# Fitting a minibinder to a helical face of VAC14

A helical protein surface that mixes hydrocarbon with charge poses a chemical problem: a binder has to shield the greasy side chains from water without stranding the polar ones. Here that surface belongs to the VAC14 homolog from Pentapetalae, a group of flowering plants.

Target sequence: MADALSVIPASVLRTISDKLYEKRKNAAIEVEGIVKQLAAAGDHEKISAVIKLLTMEFTSSPQANHRKGGLIGLAAATVGLTSEAAQHLEQIVPPVINSFSDQDSRVRYSACEALYNIAKVRM

The starting design, a 68-residue minibinder, meets it with two helices: DDDDDDDDEEDEEEEKRIRRQMRRILRQFYENLMRGLESAESSGVSPSTAKALKSIAKQVKEILKKLQ

The predicted pose of the binder on its target:
């Protein structure tokens, strides 16, 4: 997780948990780009650290906006990985499908959207 | 009062719609995952990747059972 903080700006991490969907989406686009660069560099240790940050600090958060941010972030990371995503799915998918049982209906909807986007990625 | 019951019924209907959408997306993901697994195995994907995909598929089936 310390390695993930070296590649994702703090402002992006704050914005990805914003109450407004459009801000979360824009921050997720930044995450997608960062992960794409890491994949091009073959830096799968930092990719795994980013995924771990999104799951442990966001998807597991007690705050619903943080959980929604984690989910859109995981989908964005998967999109950024493209063909490299398969080796990270074991980290990415379980938090998303576990969020299908979230008590918050908007988080459940976000989990559906995230999984839909993950499923579209050509691996 | 019936109006209050109607409001509760609308919330229940929204929950049913979300549950149906969740089931549909999960089923679609399961099908795509199994198709991808077949393709990956014929393309020589690593055994660890195939095991991870199978583990994910098992988890999806369990959640589909809970959603009915």
């Amino acid at each position: 997780m310390a390695d993930a903080l070296s590649v994702i700006p703090a402002s992006v991490l704050r914005t990805i948990s914003d109450k407004l969907y459009e801000k979360r989406k824009n921050a997720a686009i930044e995450v997608e780009g960062i992960v794409k660069q890491l994949a091009a560099a073959g830096d799968h240790e930092k990719i795994s650290a980013v995924i771990k940050l999104l799951t442990m600090e966001f998807t597991s958060s007690p705050q619903a906006n943080h959980r929604k941010g984690g989910l859109i972030g995981l989908a964005a990371a998967t999109v950024g990985l493209t063909s490299e995503a398969a080796q990270h799915l074991e980290q990415i998918v379980p938090p998303v499908i576990n969020s299908f049982s979230d008590q918050d209906s908007r988080v459940r909807y976000s989990a559906c959207e995230a999984l839909y986007n993950i499923a579209k990625v050509r691996m | 009062d019936d109006d209050d019951d109607d409001d509760d019924e609308e919330d229940e209907e929204e929950e049913k719609r979300i549950r149906r959408q969740m089931r549909r997306i999960l089923r679609q993901f399961y099908e795509n995952l199994m198709r991808g697994l077949e393709s990956a195995e014929s393309s020589g994907v690593s055994p660890s990747t195939a095991k991870a995909l199978k583990s994910i598929a098992k988890q999806v089936k369990e959640i589909l059972k809970k959603l009915q």

Every structure and outcome here is a computed prediction, untested by experiment. Each round makes substitutions in the incumbent, the best binder so far, and is compared with it.

## Round 1: E15R

Problem: Is E15R a predicted gain, a loss, or neutral for binding?

Solution: A loss. The binder's Glu15 forms a salt bridge with the target's Arg108, while the variant has no reliable pose. Two arginines facing each other probably repel.

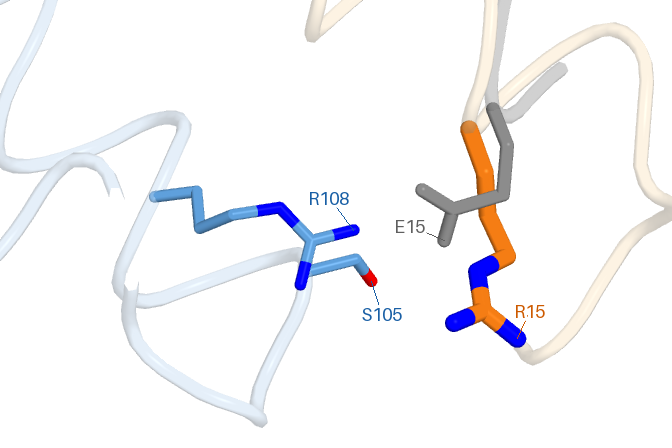
E15R near the target's Ser105 and Arg108, with the old side chain gray, the new one orange and target residues blue. Here and below, any dashes link polar atoms that lie close in one sampled model; the discussion ignores those that don't recur across predictions.

## Round 2: Q21Y, L26Y, I63F

Problem: Are Q21Y, L26Y and I63F bad news for predicted binding?

Solution: Yes. Gln21 grazes the target's Tyr109, Leu26 rests on its Phe100 and Leu115, and Ile63 on its Ile97. With three aromatic replacements, the docking becomes uncertain. Crowding is plausible, though no one ring can be blamed.

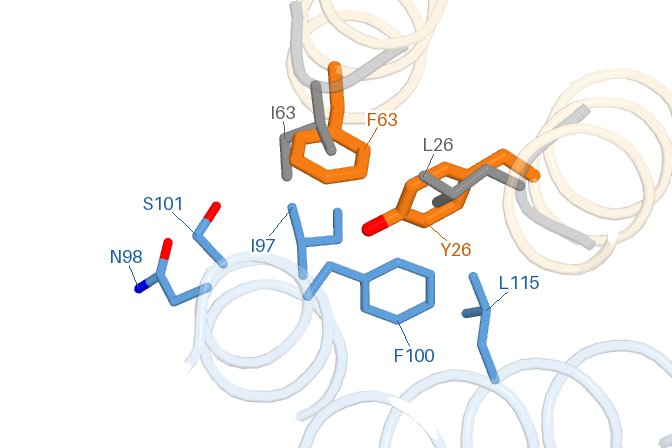
L26Y and I63F near the target's Ile97, Phe100 and Leu115.

## Round 3: L26F, F29L, I63V

Problem: Would L26F, F29L and I63V strengthen the modelled grip?

Solution: No, they weaken it. Phe29 normally spans the target's Val93, Leu115 and Ala119, and Leu26 and Ile63 cover neighboring hydrophobes. All three positions stay nonpolar, yet no dependable pose emerges, suggesting that shape matters too.

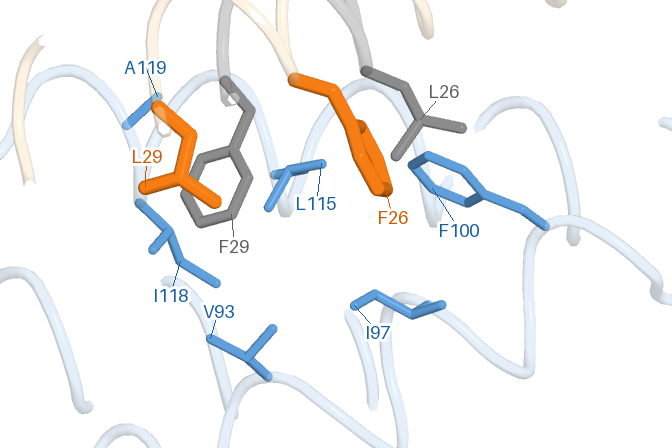
F29L and L26F near the target's Val93, Phe100 and Leu115.

## Round 4: M22V, F29I, L53E

Problem: What do M22V, F29I and L53E do to predicted affinity?

Solution: They reduce it, and the binder's placement becomes unclear. Two contact residues in helix 1 shrink, while helix 2 gains a charge where Leu53 meets the target's Leu89. Any of these could be responsible.

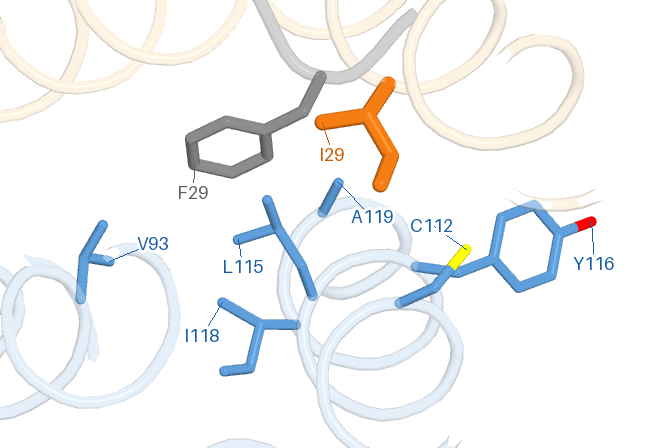
F29I near the target's Val93, Leu115 and Ala119.

## Round 5: M22N

Problem: Does M22N count as a gain, a loss, or neutral for computed binding?

Solution: A loss. Met22 lies against the target's Phe100, Arg108 and Cys112, but with asparagine no trustworthy pose remains. A short, polar amide seems a poor replacement for methionine's flexible, greasy chain.

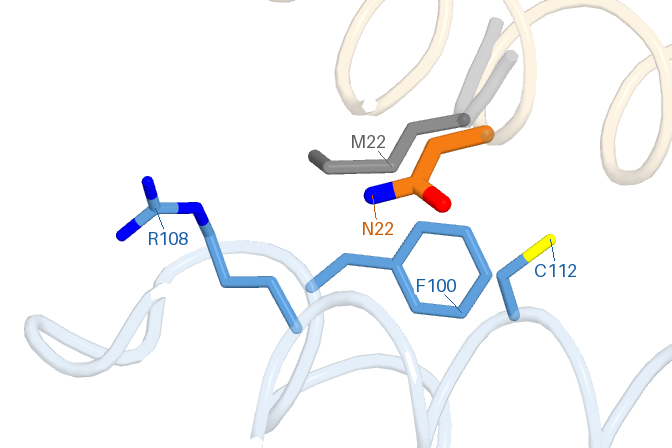
M22N beside the target's Phe100, Arg108 and Cys112.

## Round 6: M22A

Problem: Is M22A bad news for binding in the model?

Solution: Yes, and the pose is again uncertain. Alanine removes most of Met22 without adding a polar group, so this position probably needs length to reach the target's Phe100 and Cys112.

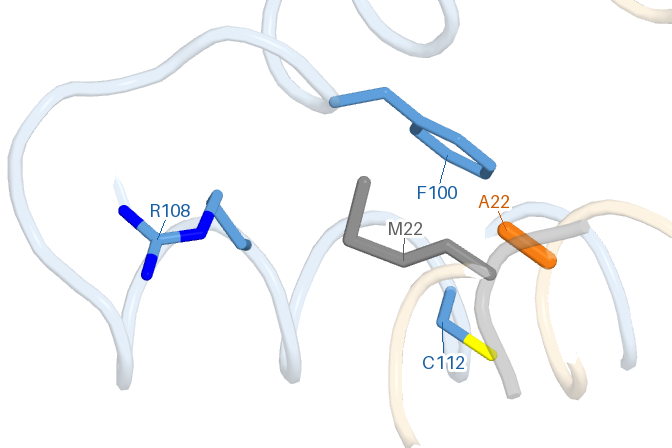
M22A beside the target's Phe100, Arg108 and Cys112.

## Round 7: E15R, L26E, N32D

Problem: Would E15R, L26E and N32D tighten the predicted hold?

Solution: No, they loosen it, leaving no convincing pose. E15R is already unfavorable alone. The other two put acids where Leu26 meets the target's Phe100 and Leu115 and where Asn32 brushes its Ala119, at a cost that cannot be separated out.

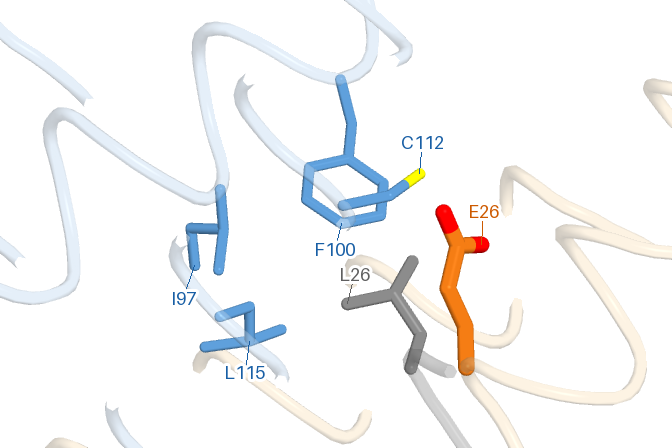
L26E, with the variant overlaid on the earlier pose, near the target's Phe100 and Leu115.

## Round 8: D8A

Problem: How does D8A affect expected affinity?

Solution: It raises it greatly, and this variant becomes the incumbent. Neither Asp8 nor Ala8 keeps steady contact with the target, so contacts do not explain the gain. Alanine may stabilize helix 1 by interrupting a run of mutually repelling acids.

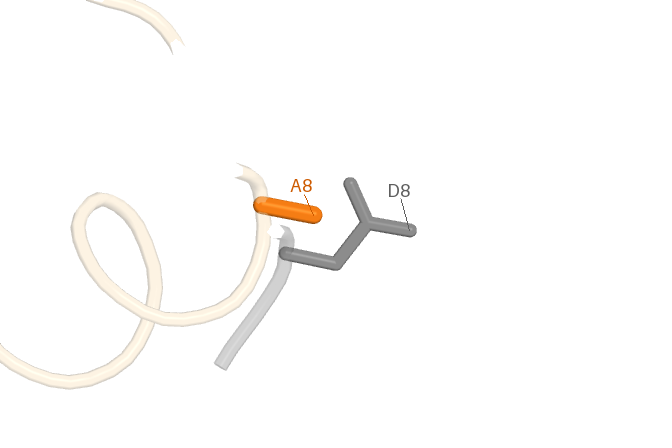
D8A, with the old binder overlaid on the new pose and no target residue close enough to draw.

## Round 9: E15T

Problem: Gain, loss, or neutral: what is the binding prediction for E15T?

Solution: A large loss. Glu15's salt bridge to the target's Arg108 gives way to a glancing touch from threonine. Since threonine is uncharged, losing the attraction appears costly even without the repulsion suspected in round 1.

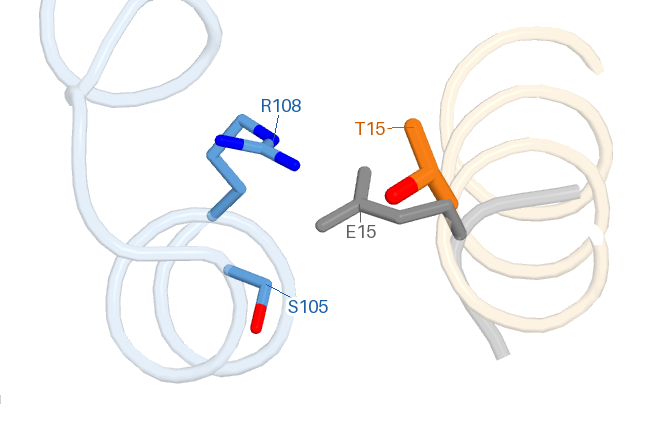
E15T near the target's Ser105 and Arg108.

## Round 10: F29Y

Problem: Is F29Y bad news for computed binding?

Solution: Yes, very bad. Phe29 nestles among the target's Val93, Leu115 and Ala119, whereas the tyrosine variant cannot be placed reliably. The only addition is a hydroxyl, which presumably lacks room or a hydrogen-bonding partner in this nonpolar patch.

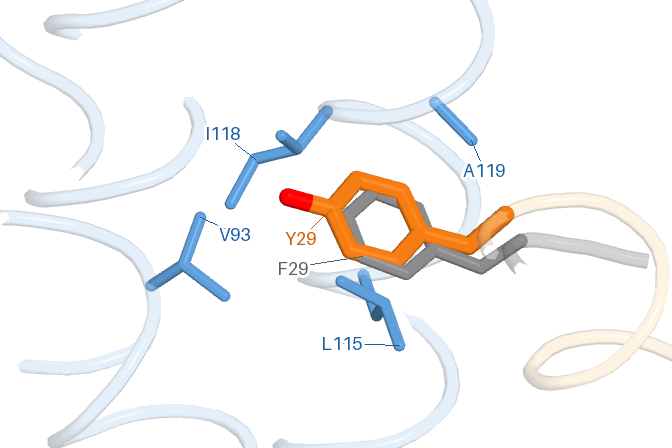
F29Y among the target's Val93, Leu115, Ile118 and Ala119.

## Round 11: L26D, N32I, I63T

Problem: Would L26D, N32I and I63T firm up the predicted grip?

Solution: No, they weaken it sharply, and the docking is unresolved. Leu26 and Ile63 both turn polar, which probably suits the target's Phe100, Leu115 and Ile97 poorly. The role of N32I, near the target's Ala119, is unknown.

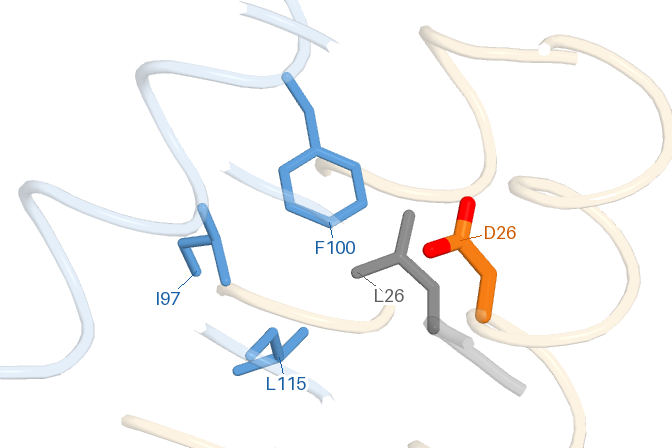
L26D, with the variant overlaid on the earlier pose, near the target's Ile97, Phe100 and Leu115.

## Round 12: L26V, F29W, I56Y

Problem: What happens to modelled affinity with L26V, F29W and I56Y?

Solution: It falls steeply, with no credible pose. Leu26 shrinks, while larger rings replace Phe29 and Ile56, which both touch the target's Val93. Together they may leave a gap in one place and crowding in another.

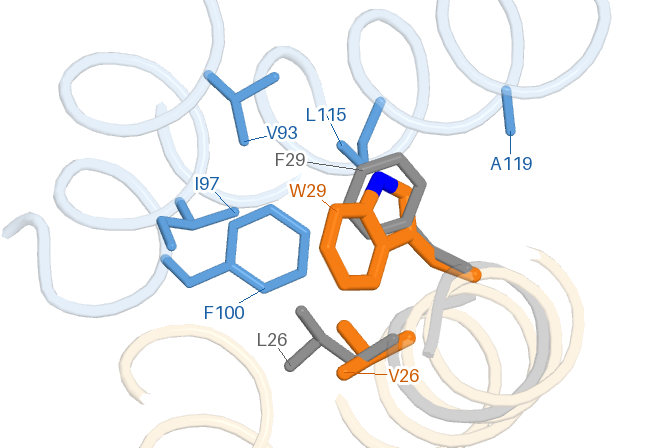
F29W and L26V, with the variant overlaid on the earlier pose, near the target's Val93, Phe100 and Leu115.

## Round 13: E14A, A52S, I56Y

Problem: Do E14A, A52S and I56Y add up to a predicted binding gain, a loss, or neither?

Solution: A large loss. Glu14 has no lasting target contact, but Ala52 sits against the target's Glu90, and Ile56 against its Leu89 and Val93. The variant has no clear pose. Tyr56, shared with round 12, is a suspect but is never tested alone.

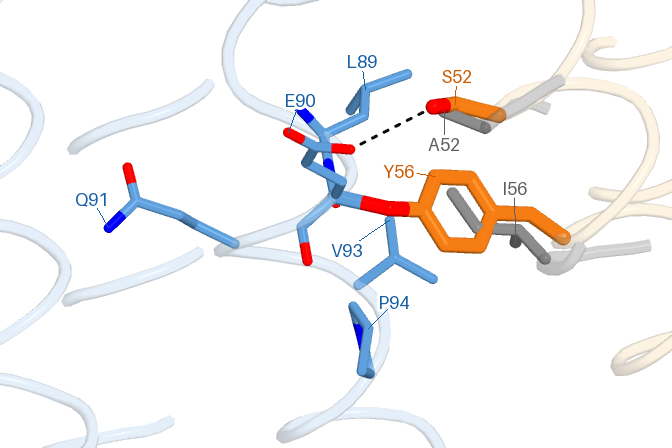
I56Y and A52S near the target's Leu89, Glu90 and Val93.

## Round 14: E15L

Problem: Is E15L bad news for expected binding?

Solution: Yes, by a wide margin. Leucine gives up the bridge to the target's Arg108 and only skims its Ser105. The binder's Glu10 gains a hydrogen bond to Ser105, but Ile18 loses its packing there, and Ile56 leaves the target's Leu89. Hydrophobic bulk apparently cannot replace the charge pair.

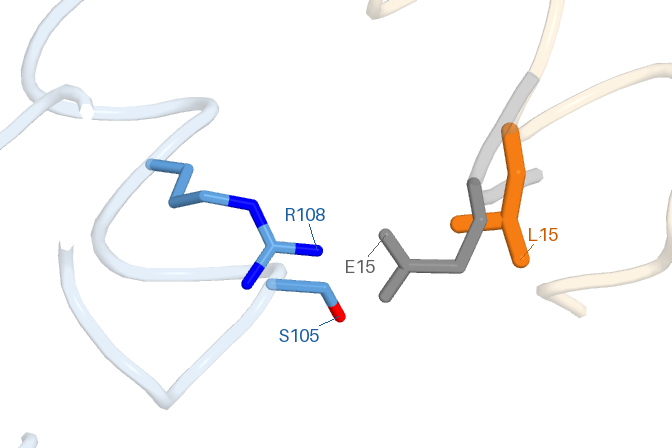
E15L near the target's Ser105 and Arg108.

## Round 15: E14L, R17H, I56E

Problem: Would E14L, R17H and I56E strengthen the computed hold?

Solution: No, they weaken it. Leu14 just reaches the target's Arg106, and His17 grazes its Tyr109 as Arg17 does. Glu56 keeps the target's Val93 but loses Leu89, perhaps because an acid suits that hydrocarbon poorly.

Elsewhere, Phe29 trades the target's Ala119 for Ile97, Gln59 hydrogen-bonds to its Asn98, and Ile63 meets its Phe100. These new contacts evidently fail to compensate.

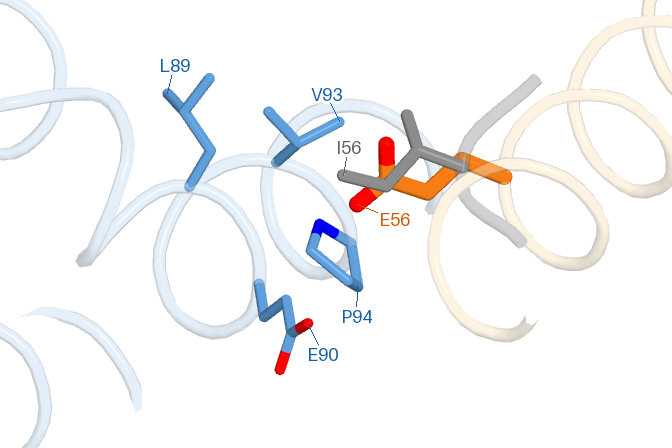
I56E near the target's Leu89, Glu90 and Val93.

## Round 16: D3F, I25V, S48R

Problem: What do D3F, I25V and S48R do to affinity in the prediction?

Solution: They raise it substantially, and all three join the incumbent. Val25 keeps Ile25's contacts with the target's Leu115 and Tyr116 and adds Cys112, while Asn32 gains a hydrogen bond to the backbone of the target's Ala119. Phe3 loses Asp3's faint touch on the target's Lys19, and neither serine nor arginine at 48 makes steady contact.

The smaller valine may let helix 1 seat better, but no substitution can take sole credit.

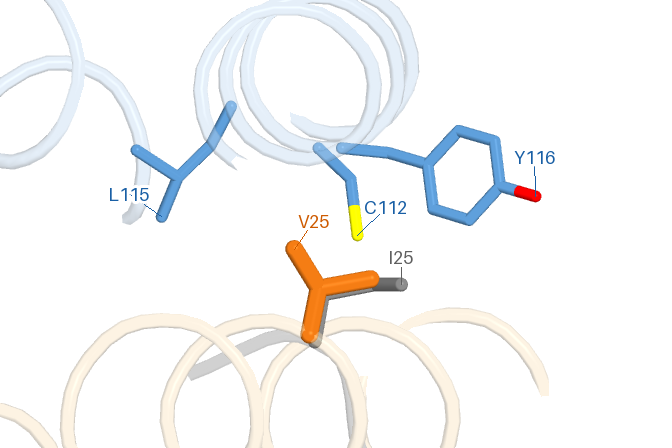
I25V beside the target's Cys112, Leu115 and Tyr116.

## Round 17: E14Q, E15R, F29I

Problem: Are E14Q, E15R and F29I a gain, a loss, or neutral for modelled binding?

Solution: A large loss, with no dependable docking. Glu14 has no stable contact to lose, but the other changes remove the acid paired with the target's Arg108 and the ring against its Val93, Leu115 and Ala119. Both probably contribute.

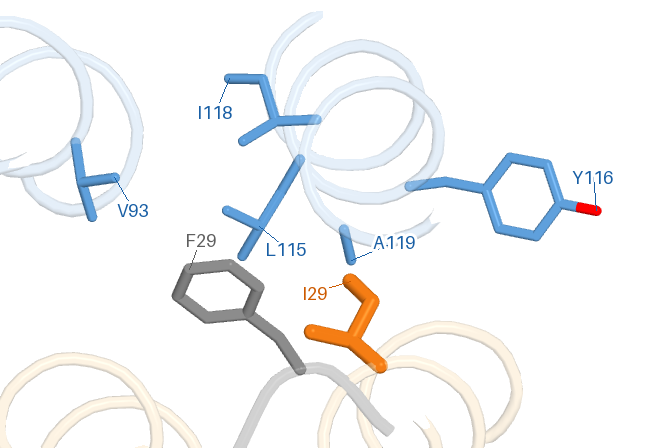
F29I near the target's Val93, Leu115 and Ala119.

## Round 18: D5N, I18L, Q28L

Problem: Are D5N, I18L and Q28L bad news for predicted binding?

Solution: No, they are good news, and all are kept. Ile18 only brushes the target's Ser105, Arg108 and Tyr109, whereas Leu18 settles onto Tyr109. Leu28 turns Gln28's light touch on the target's Tyr116 into packing against Tyr116 and Ala119. Position 5 still has no steady contact.

Phe29 also gains the target's Ile118, and Arg48 forms a salt bridge with its Glu90, though Met22 loses its Arg108. Covering the tyrosine rings with leucines plausibly helps, but the three effects are not isolated.

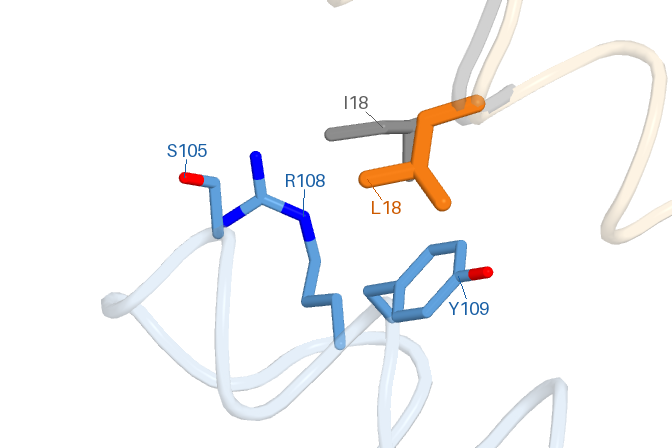
I18L near the target's Ser105, Arg108 and Tyr109.

## What this target wants

The best design overall carries D3F, D5N, D8A, I18L, I25V, Q28L and S48R. Its interface is confidently modelled, and it is predicted to bind far better than the starting design.

Final sequence: DDFDNDDAEEDEEEEKRLRRQMRRVLRLFYENLMRGLESAESSGVSPRTAKALKSIAKQVKEILKKLQ

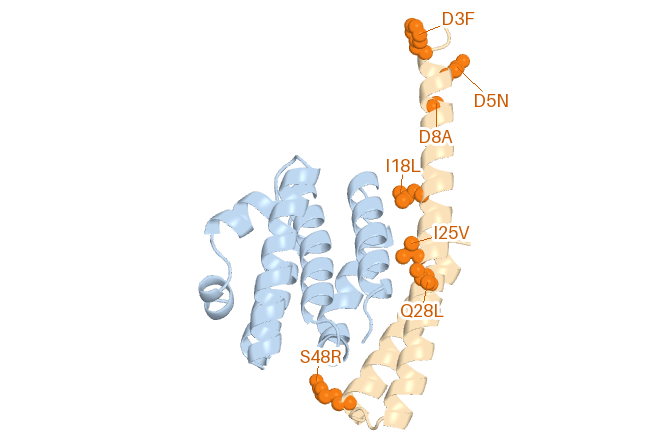
The final complex, with the target pale blue, the binder pale orange and side chains that differ from the start as orange spheres.

Single substitutions give the firmest advice. The predictions favor glutamate at binder position 15 for the target's Arg108, a long nonpolar methionine at 22 for its Phe100 and Cys112, and phenylalanine at 29 for its Val93, Leu115, Ile118 and Ala119. Away from the interface, they prefer alanine to aspartate at 8.

Grouped substitutions support a surrounding layer of aliphatic side chains. On helix 1, Leu18 and Leu28 cover the target's tyrosines, while Val25 and Leu26 share its Leu115. On helix 2, Leu53, Ile56 and Ile63 follow the target's Leu89, Val93 and Ile97. At the edges, Asn32 offers a hydrogen bond to the target's backbone, and Arg48 pairs with its Glu90.

The predictions discourage removing or reversing the charge at 15, shortening 22, or adding a hydroxyl at 29. More tentatively, they also disfavor acids or larger rings at the binder's hydrophobic core positions.